# Shaping a minibinder against an XdhC family protein

The target is an XdhC family protein from Sulfuriflexus mobilis, or possibly one domain of it: MLIIGAGELARRVAQLALMLDYAVTLCDPRPEYVNGWEVEGTVQVSTAPETFLPAFAPDPQTVVLALAHAPQLEDAALAAALQTKAFYIGALGSQKNQQARLQRLQRMGLSPQQRARLHGPVGLDIGSRTPAEIAIAITAALIAARNTAAQTLPQTARQHG

The starting design is a 63-residue minibinder: PVSPEGRAAAGEALRRPEERERVRRALRRMRETPGTPASERVYAYFYWANRYYDEEELEEILR

Modelled complex:
Amino acid sequence: MLIIGAGELARRVAQLALMLDYAVTLCDPRPEYVNGWEVEGTVQVSTAPETFLPAFAPDPQTVVLALAHAPQLEDAALAAALQTKAFYIGALGSQKNQQARLQRLQRMGLSPQQRARLHGPVGLDIGSRTPAEIAIAITAALIAARNTAAQTLPQTARQHG
Amino acid sequence: PVSPEGRAAAGEALRRPEERERVRRALRRMRETPGTPASERVYAYFYWANRYYDEEELEEILR
């Protein structure tokens, strides 16, 4: 899992993701945010996320979460991630924030199919209020997305667990 | 995705003076201290409210 943007919500998401056996990398180009990050078992990178994304090399099991609520920090990285085989790409913000973001991504040259892969507002709508509850809603959305993908695959190859 | 029920419930919650003040404080903190680590619980009220309303909508609700 790649998390873009350090913060209280990102910290809770990282903690839950570690419990779910994700390898977690935090990327934030702002040194004060990386220096304040205290989640044991994560990798921290203090570079521009769009620059780091090729080195991270997202694969079909990779999750990318933009949790900074900062378009100038996230837009180029989301554009790069949407061109990869990453399993799940999500971002914070309201539906109105998402529509504005999708328009910016279109102006950056992303296709309708690429933009359709961006989950926003990220997480299930379950009445979450606290950072921990919002992080639960985000990680539950990842589980739901995985199970939906498994249901659309042929089941004949999955005879034993 | 955002349900109409979830958006309506958030709008109703933001009519309460305590909830309005919590979100107003979070918006003010975010504007006054850009680059401050988001470790403070005050930002949780922004992320919750911002799921349903963008910054412009929140400013109008909180007037």
């Amino acid at each position: 899992m790649l998390i873009i943007g350090a913060g209280e919500l990102a910290r809770r998401v990282a903690q839950l993701a570690l419990m779910l056996d994700y390898a977690v990398t935090l990327c934030d180009p702002r040194p004060e945010y990386v220096n304040g990050w205290e989640v044991e078992g994560t990798v921290q990178v203090s570079t521009a996320p769009e620059t780091f994304l090729p080195a991270f090399a997202p694969d079909p099991q990779t999750v990318v979460l933009a949790l900074a609520h900062a378009p100038q920090l996230e837009d180029a990285a989301l554009a790069a991630a949407l061109q990869t085989k990453a399993f799940y790409i999500g971002a914070l913000g309201s539906q109105k924030n998402q529509q504005a973001r999708l328009q910016r991504l279109q102006r950056m040259g992303l296709s309708p199919q690429q933009r359709a892969r961006l989950h926003g507002p990220v997480g299930l709508d379950i009445g979450s209020r606290t950072p921990a509850e919002i992080a639960i809603a985000i990680t539950a959305a990842l589980i739901a997305a995985r199970n939906t993908a498994a249901q659309t695959l042929p089941q004949t190859a999955r005879q034993h667990g | 995705p955002v349900s109409p029920e979830g958006r309506a419930a958030a709008g109703e919650a933001l009519r309460r003076p305590e909830e309005r003040e919590r979100v107003r404080r979070a918006l003010r903190r975010m504007r006054e201290t850009p680059g401050t680590p988001a470790s403070e619980r005050v930002y949780a009220y922004f992320y919750w409210a911002n799921r349903y309303y963008d910054e412009e909508e929140l400013e109008e609700i909180l007037r």

The binder initially lays its third helix against a site combining hydrophobic side chains (target L9, L92 and P131), exposed loop backbone (target S94, V122 and G123) and charges (target K96, D125 and R129).

Nothing here is measured in a laboratory: every structure is predicted, and every outcome is judged from the modelled interface. Each mutant is compared with the parent sequence, the best design up to that point, and edited positions always belong to the binder.

## 1. P to N at position 1

Binder P1 only grazes target P121 and D125. The mutant is predicted to bind far more weakly and has no reliable pose. Such faint contacts do not explain so large an effect.

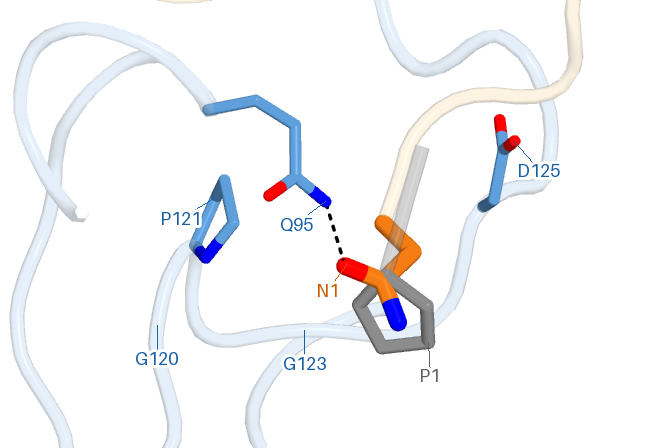
P to N at position 1 near target P121 and D125, with the old side chain gray, the new one orange and target residues blue. Throughout, dashed lines are the polar contacts of just the one model drawn; the text goes by what most predictions agree on, which may be fewer bonds.

## 2. V to R at position 2, F to H at 46, R to V at 51

Binder V2 rests on target P121, and binder F46 on target H69. Binder R51 lies against target P121 and D125 and hydrogen-bonds to the backbone of target V122 and G123.

The modelled interface deteriorates sharply, leaving the binder's placement uncertain. Valine cannot replace arginine's hydrogen bonds, a plausible cause, though any of the edits may contribute.

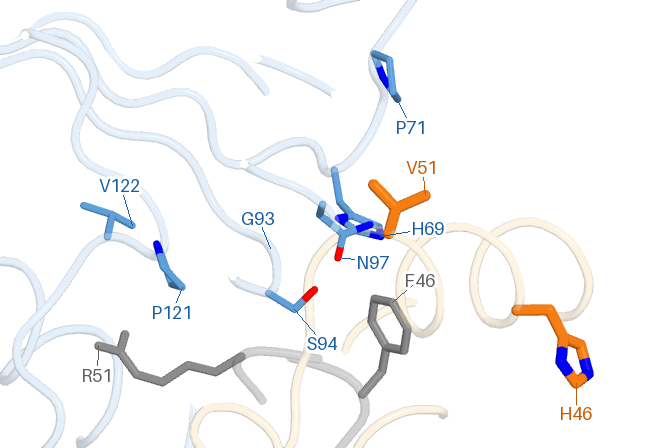
R to V at position 51 and F to H at 46, overlaid on the parent's pose near target H69, P121 and V122.

## 3. A to T at position 44, R to L at 51, Y to T at 53

Binder A44 contacts target P131, binder R51 bonds to loop backbone, and binder Y53 brushes target S94. Predicted affinity is much lower, and no dependable pose emerges. Leucine also lacks arginine's hydrogen-bond donors, but again that edit is not isolated.

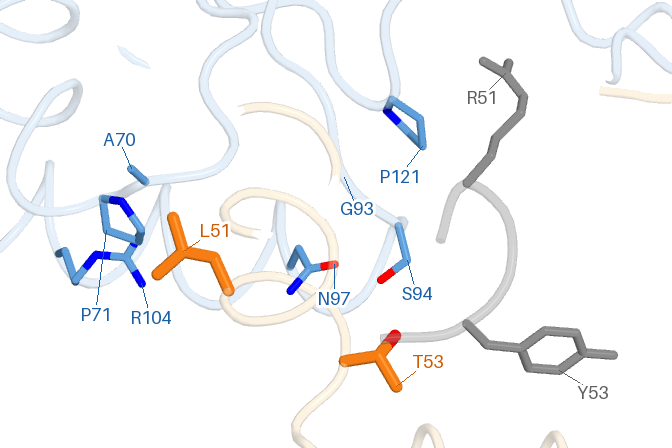
R to L at position 51 and Y to T at 53, overlaid on the parent's pose near target S94 and P121.

## 4. G to R at position 6, E to D at 40

Binder G6 scarcely reaches target D125, and binder E40 has no lasting target contact. This mutant is predicted to bind more tightly and becomes the parent sequence.

The new R6 lies along target D125 and I126 and hydrogen-bonds to the backbone of the former. Target D125 also gains a salt bridge with binder R51, while losing a hydrogen bond from binder S3 and packing from binder Y52. Arginine's reach probably helps, although the edit at 40 may share the credit.

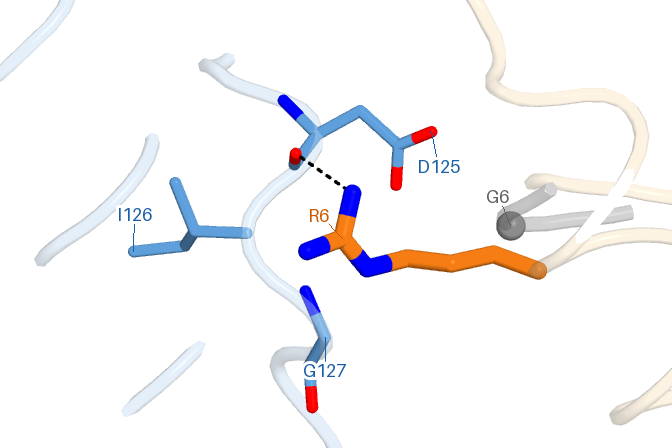
G to R at position 6, with target D125, I126 and G127.

## 5. Y to F at position 53

Binder Y53 makes only glancing contact with target S94 and N97. Removing its hydroxyl is predicted to be severely damaging, and the binder cannot be placed with confidence. The contacts offer no explanation; the hydroxyl might support the binder's own structure.

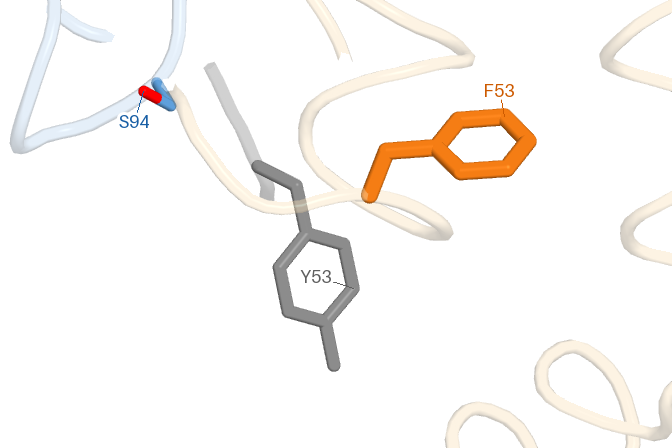
Y to F at position 53, overlaid on the parent's pose beside target S94.

## 6. W to T at position 48

Binder W48 leans against target R129. Predicted affinity is lower with threonine. T48 finds no stable partner, the binder shifts, and its F46 leaves target H69. A broad aromatic face likely supports the target's arginine in a way that a short side chain cannot.

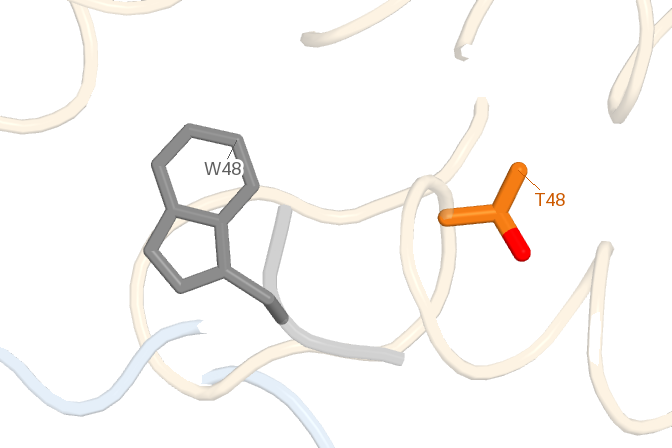
W to T at position 48, with the old binder overlaid on the new pose and no target residue near enough to draw.

## 7. Y to I at position 47

Binder Y47 sits against target L9 and L92. The edit is predicted to be tolerated, with no clear gain, so the parent sequence keeps tyrosine. I47 retains only the contact with target L9, suggesting that a smaller hydrophobic group suffices in this pose.

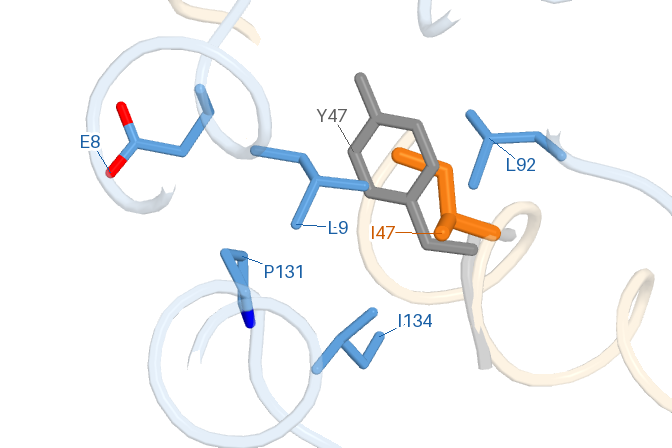
Y to I at position 47, with target L9, L92 and I134.

## 8. N to F at position 50

Binder N50 hydrogen-bonds to target H69 and N97, and its backbone bonds to that of target S94. The modelled interface improves, and F50 is carried forward.

Only the backbone bond survives, and the binder repositions. Its T36 and P37 reach target Y33 and E32, and its R6 forms a salt bridge with target D125. Binder A44, F46 and R51 lose their respective contacts with target P131, H69 and V122. The benefit seems to arise from the new pose, since the ring gains no steady contact itself.

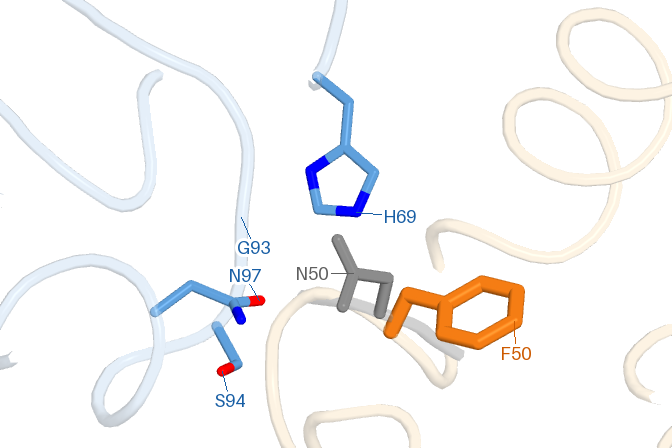
N to F at position 50, with target H69, S94 and N97.

## 9. P to N at position 1, R to E at 28, V to I at 42

Binder P1 just brushes target D125, while binder R28 and V42 hold no steady target contact. Together the edits are predicted to be advantageous, and all three enter the parent sequence.

The new residues touch the target lightly at most. Elsewhere, the backbone of binder G35 bonds to target Y33 and binder D54 forms a salt bridge with target K96, while binder R6 loses its own salt bridge. The effect is probably indirect. Since N1 alone is damaging in mutant 1, its effect apparently depends on the surrounding sequence.

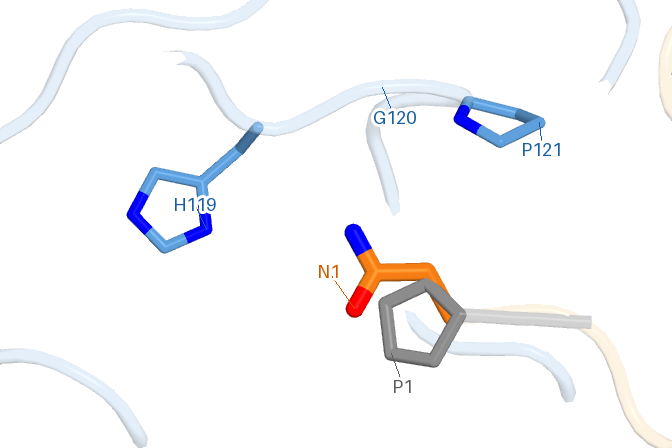
P to N at position 1, with target H119, G120 and P121.

## 10. A to G at position 44, R to E at 51

Binder A44 now nestles against target E8 and L9. Binder R51 contacts target P121 and D125 and bonds to the backbone of target G123 and L124. The mutant is predicted to bind more weakly.

Both new residues merely skim the target. Glycine removes a packing methyl group and tends to loosen helices, while glutamate cannot donate arginine's hydrogen bonds and may be repelled by target D125. Either could account for the decline.

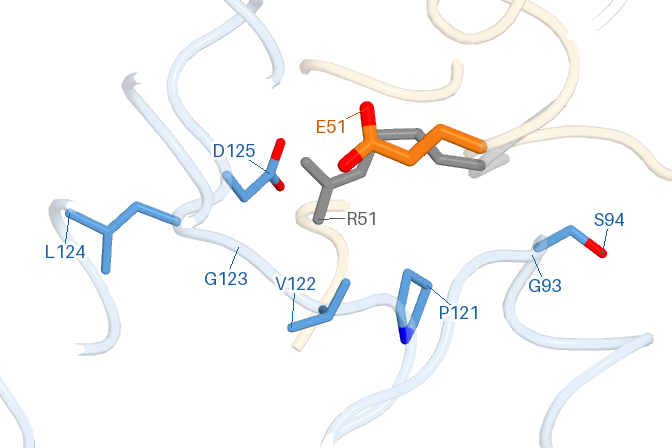
R to E at position 51, with the target loop from P121 to D125.

## 11. S to G at position 3, E to N at 56

Binder S3 bonds through its backbone to target D125, and binder E56 forms a salt bridge with target K96. The modelled interface deteriorates.

G3 keeps the backbone bond, but N56 disengages, and binder D54 also loses its salt bridge with target K96. Reduced charge pairing is a likely cause, though glycine's flexibility may contribute.

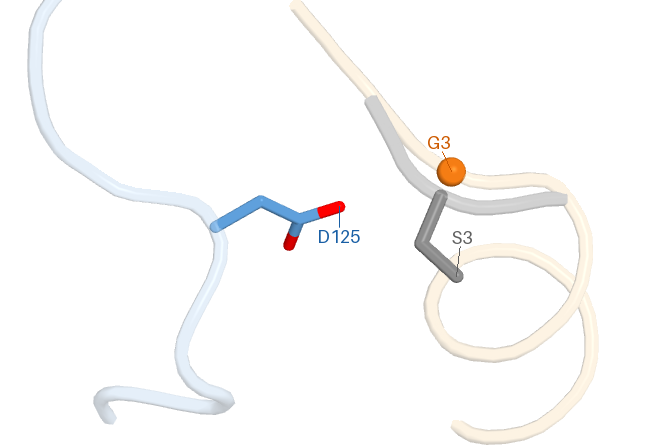
S to G at position 3, beside target D125.

## 12. S to G at position 3, Y to V at 52

Both binder residues engage target D125, S3 through its backbone and Y52 through packing and a hydrogen bond. Predicted affinity is far lower.

G3 again keeps its bond, whereas V52 only grazes target S94. New contacts, including a salt bridge from binder R6 to target D125, do not compensate. The steeper fall than in mutant 11 points toward the lost tyrosine without isolating it.

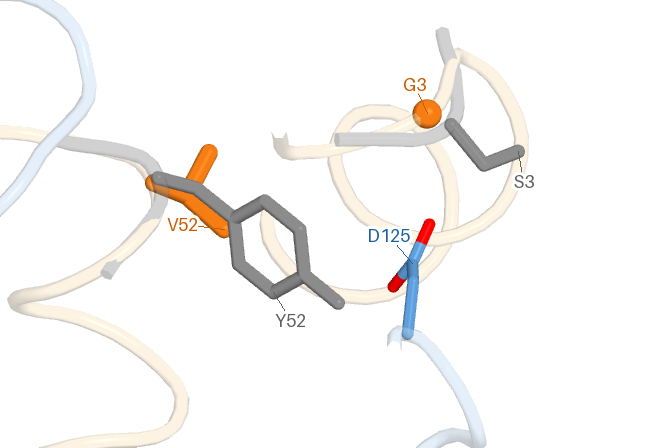
Y to V at position 52 and S to G at 3, with target D125.

## 13. R to M at position 6, Y to M at 47, F to Y at 50

Binder R6 holds target D125 and I126. Binder Y47 now touches target L9, L92, G93 and I134 and bonds to the glycine's backbone, while binder F50 pairs backbones with target S94.

The combination is predicted to be highly damaging and yields no trustworthy pose. Methionine cannot supply the side-chain hydrogen bonds at 6 or 47, which may matter, as may the added hydroxyl at 50.

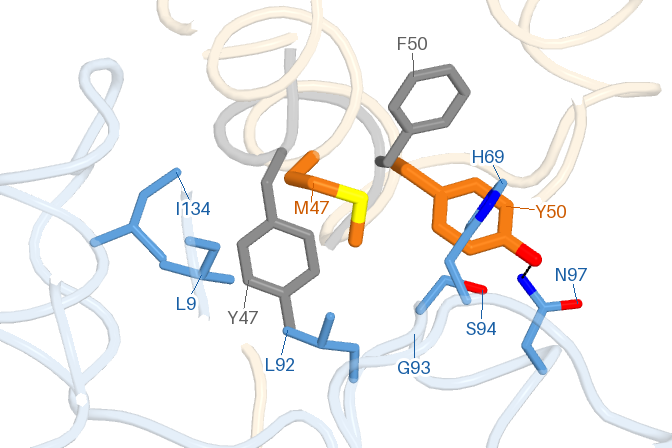
Y to M at position 47 and F to Y at 50, with target L9, L92, G93 and S94.

## 14. N to P at position 1, A to D at 44, Y to E at 45

Binder N1 lightly touches target G120, P121 and D125. Binder A44 meets target E8 and L9, and binder Y45 covers target E8 and P131. This mutant is predicted to bind much more weakly.

All three replacements make only marginal contact, and binder E19 loses its salt bridge with target R129. Two new carboxylates near target E8 plausibly exchange packing for repulsion.

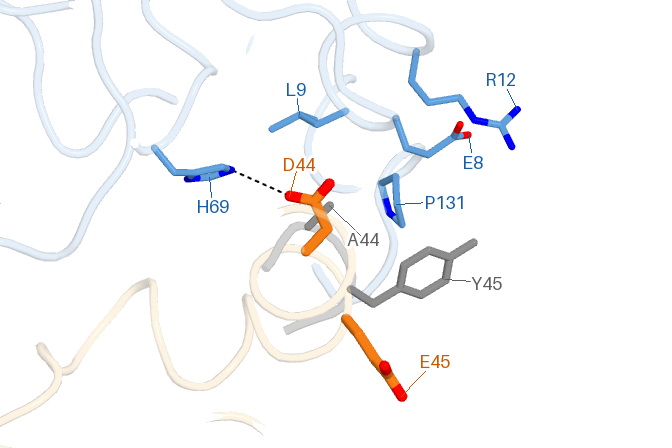
A to D at position 44 and Y to E at 45, with target E8, L9 and P131.

## 15. Y to F at position 45, D to S at 54

Binder Y45 lies on target E8 and P131, and binder D54 pairs with target K96. Predicted affinity is lower.

In a shifted pose, F45 has no lasting target contact. S54 still touches target K96 and makes a backbone hydrogen bond to target S94, but cannot form a salt bridge. The missing hydroxyl, the missing charge or both could be responsible.

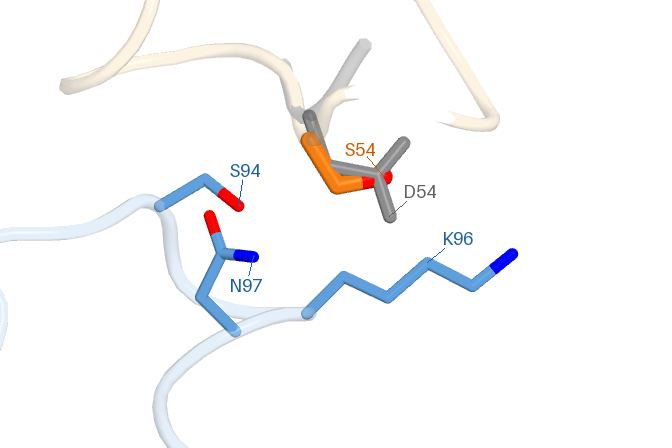
D to S at position 54, with target S94, K96 and N97.

## 16. Y to F at position 53, D to S at 54, E to M at 55

Binder Y53 skims target S94, binder D54 pairs with target K96, and binder E55 has no regular target partner. The modelled interface deteriorates greatly, with no convincing pose. The edit at 53 may be enough, as in mutant 5, and removing negative charge could add to the harm.

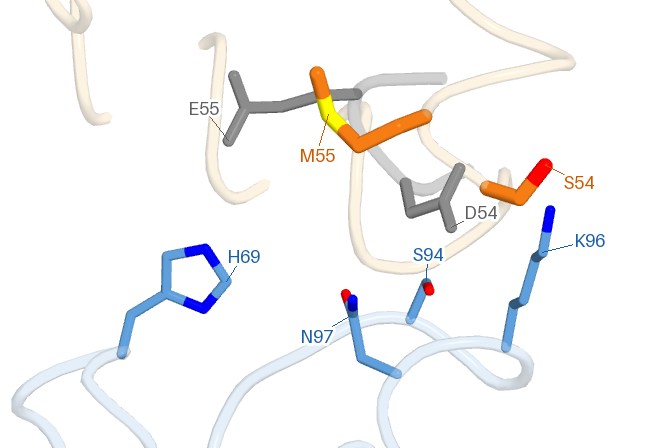
D to S at position 54 and E to M at 55, overlaid on the parent's pose near target K96 and N97.

## 17. F to W at position 50

Binder F50 shares a backbone hydrogen bond with target S94. With tryptophan, predicted binding is far weaker.

That bond persists, but binder Y43 leaves target L92, binder Y45 leaves target E8, and binder R51 trades a bond to target L124 for one to target V122. The larger ring probably disturbs how the helix sits.

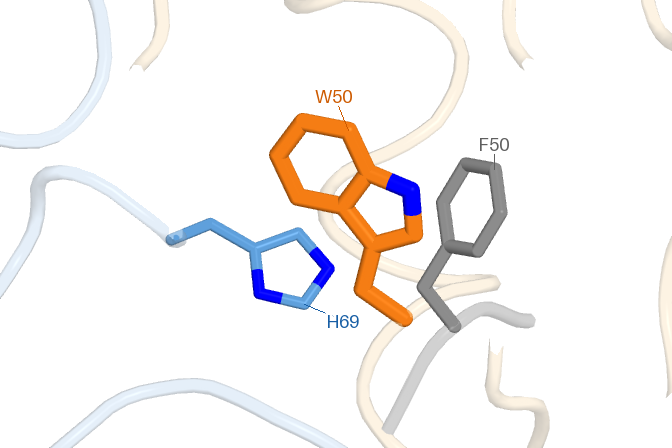
F to W at position 50, beside target H69.

## What this target wants from a binder

The best design is mutant 9, predicted to bind far more tightly than the start, with a confidently modelled interface: NVSPERRAAAGEALRRPEERERVRRALERMRETPGTPASDRIYAYFYWAFRYYDEEELEEILR

It carries N1, R6, E28, D40, I42 and F50, of which only F50 shows a predicted benefit as a lone edit.

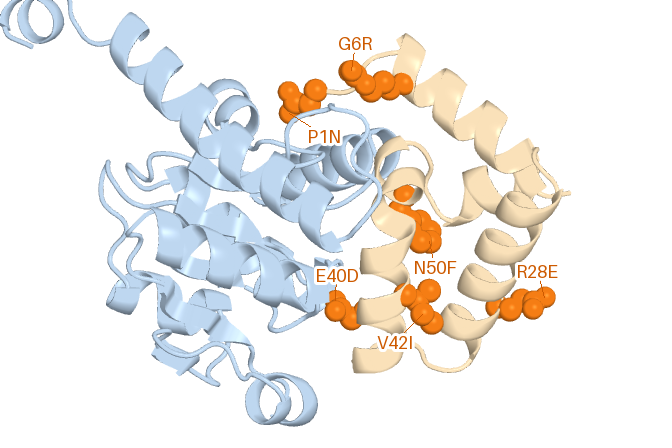
The final complex, with the target pale blue, the binder pale orange and side chains that differ from the start as orange spheres.

The predictions favor long hydrogen-bond donors around target D125 and its loop: arginine at binder positions 6 and 51, and tyrosine at 52. They also favor complementary charge, with binder D54 and E56 facing target K96, and binder E19 facing target R129 alongside the large ring of binder W48.

Along the third helix, the preferred pattern is a small alanine at 44 among tyrosines at 43, 45 and 47, together covering target E8, L9, H69, L92, P131 and I134. Isoleucine is tolerated at 47, though tested only in an earlier pose. At 50, phenylalanine is favored over both asparagine and tryptophan.

The predictions argue against acidic residues at binder positions 44, 45 and 51, shortened side chains at 48, 51 and 52, and removal of the charges facing target K96, although much of this evidence comes from combined edits. They also favor keeping binder Y53, which shows that a residue can matter while hardly touching the target.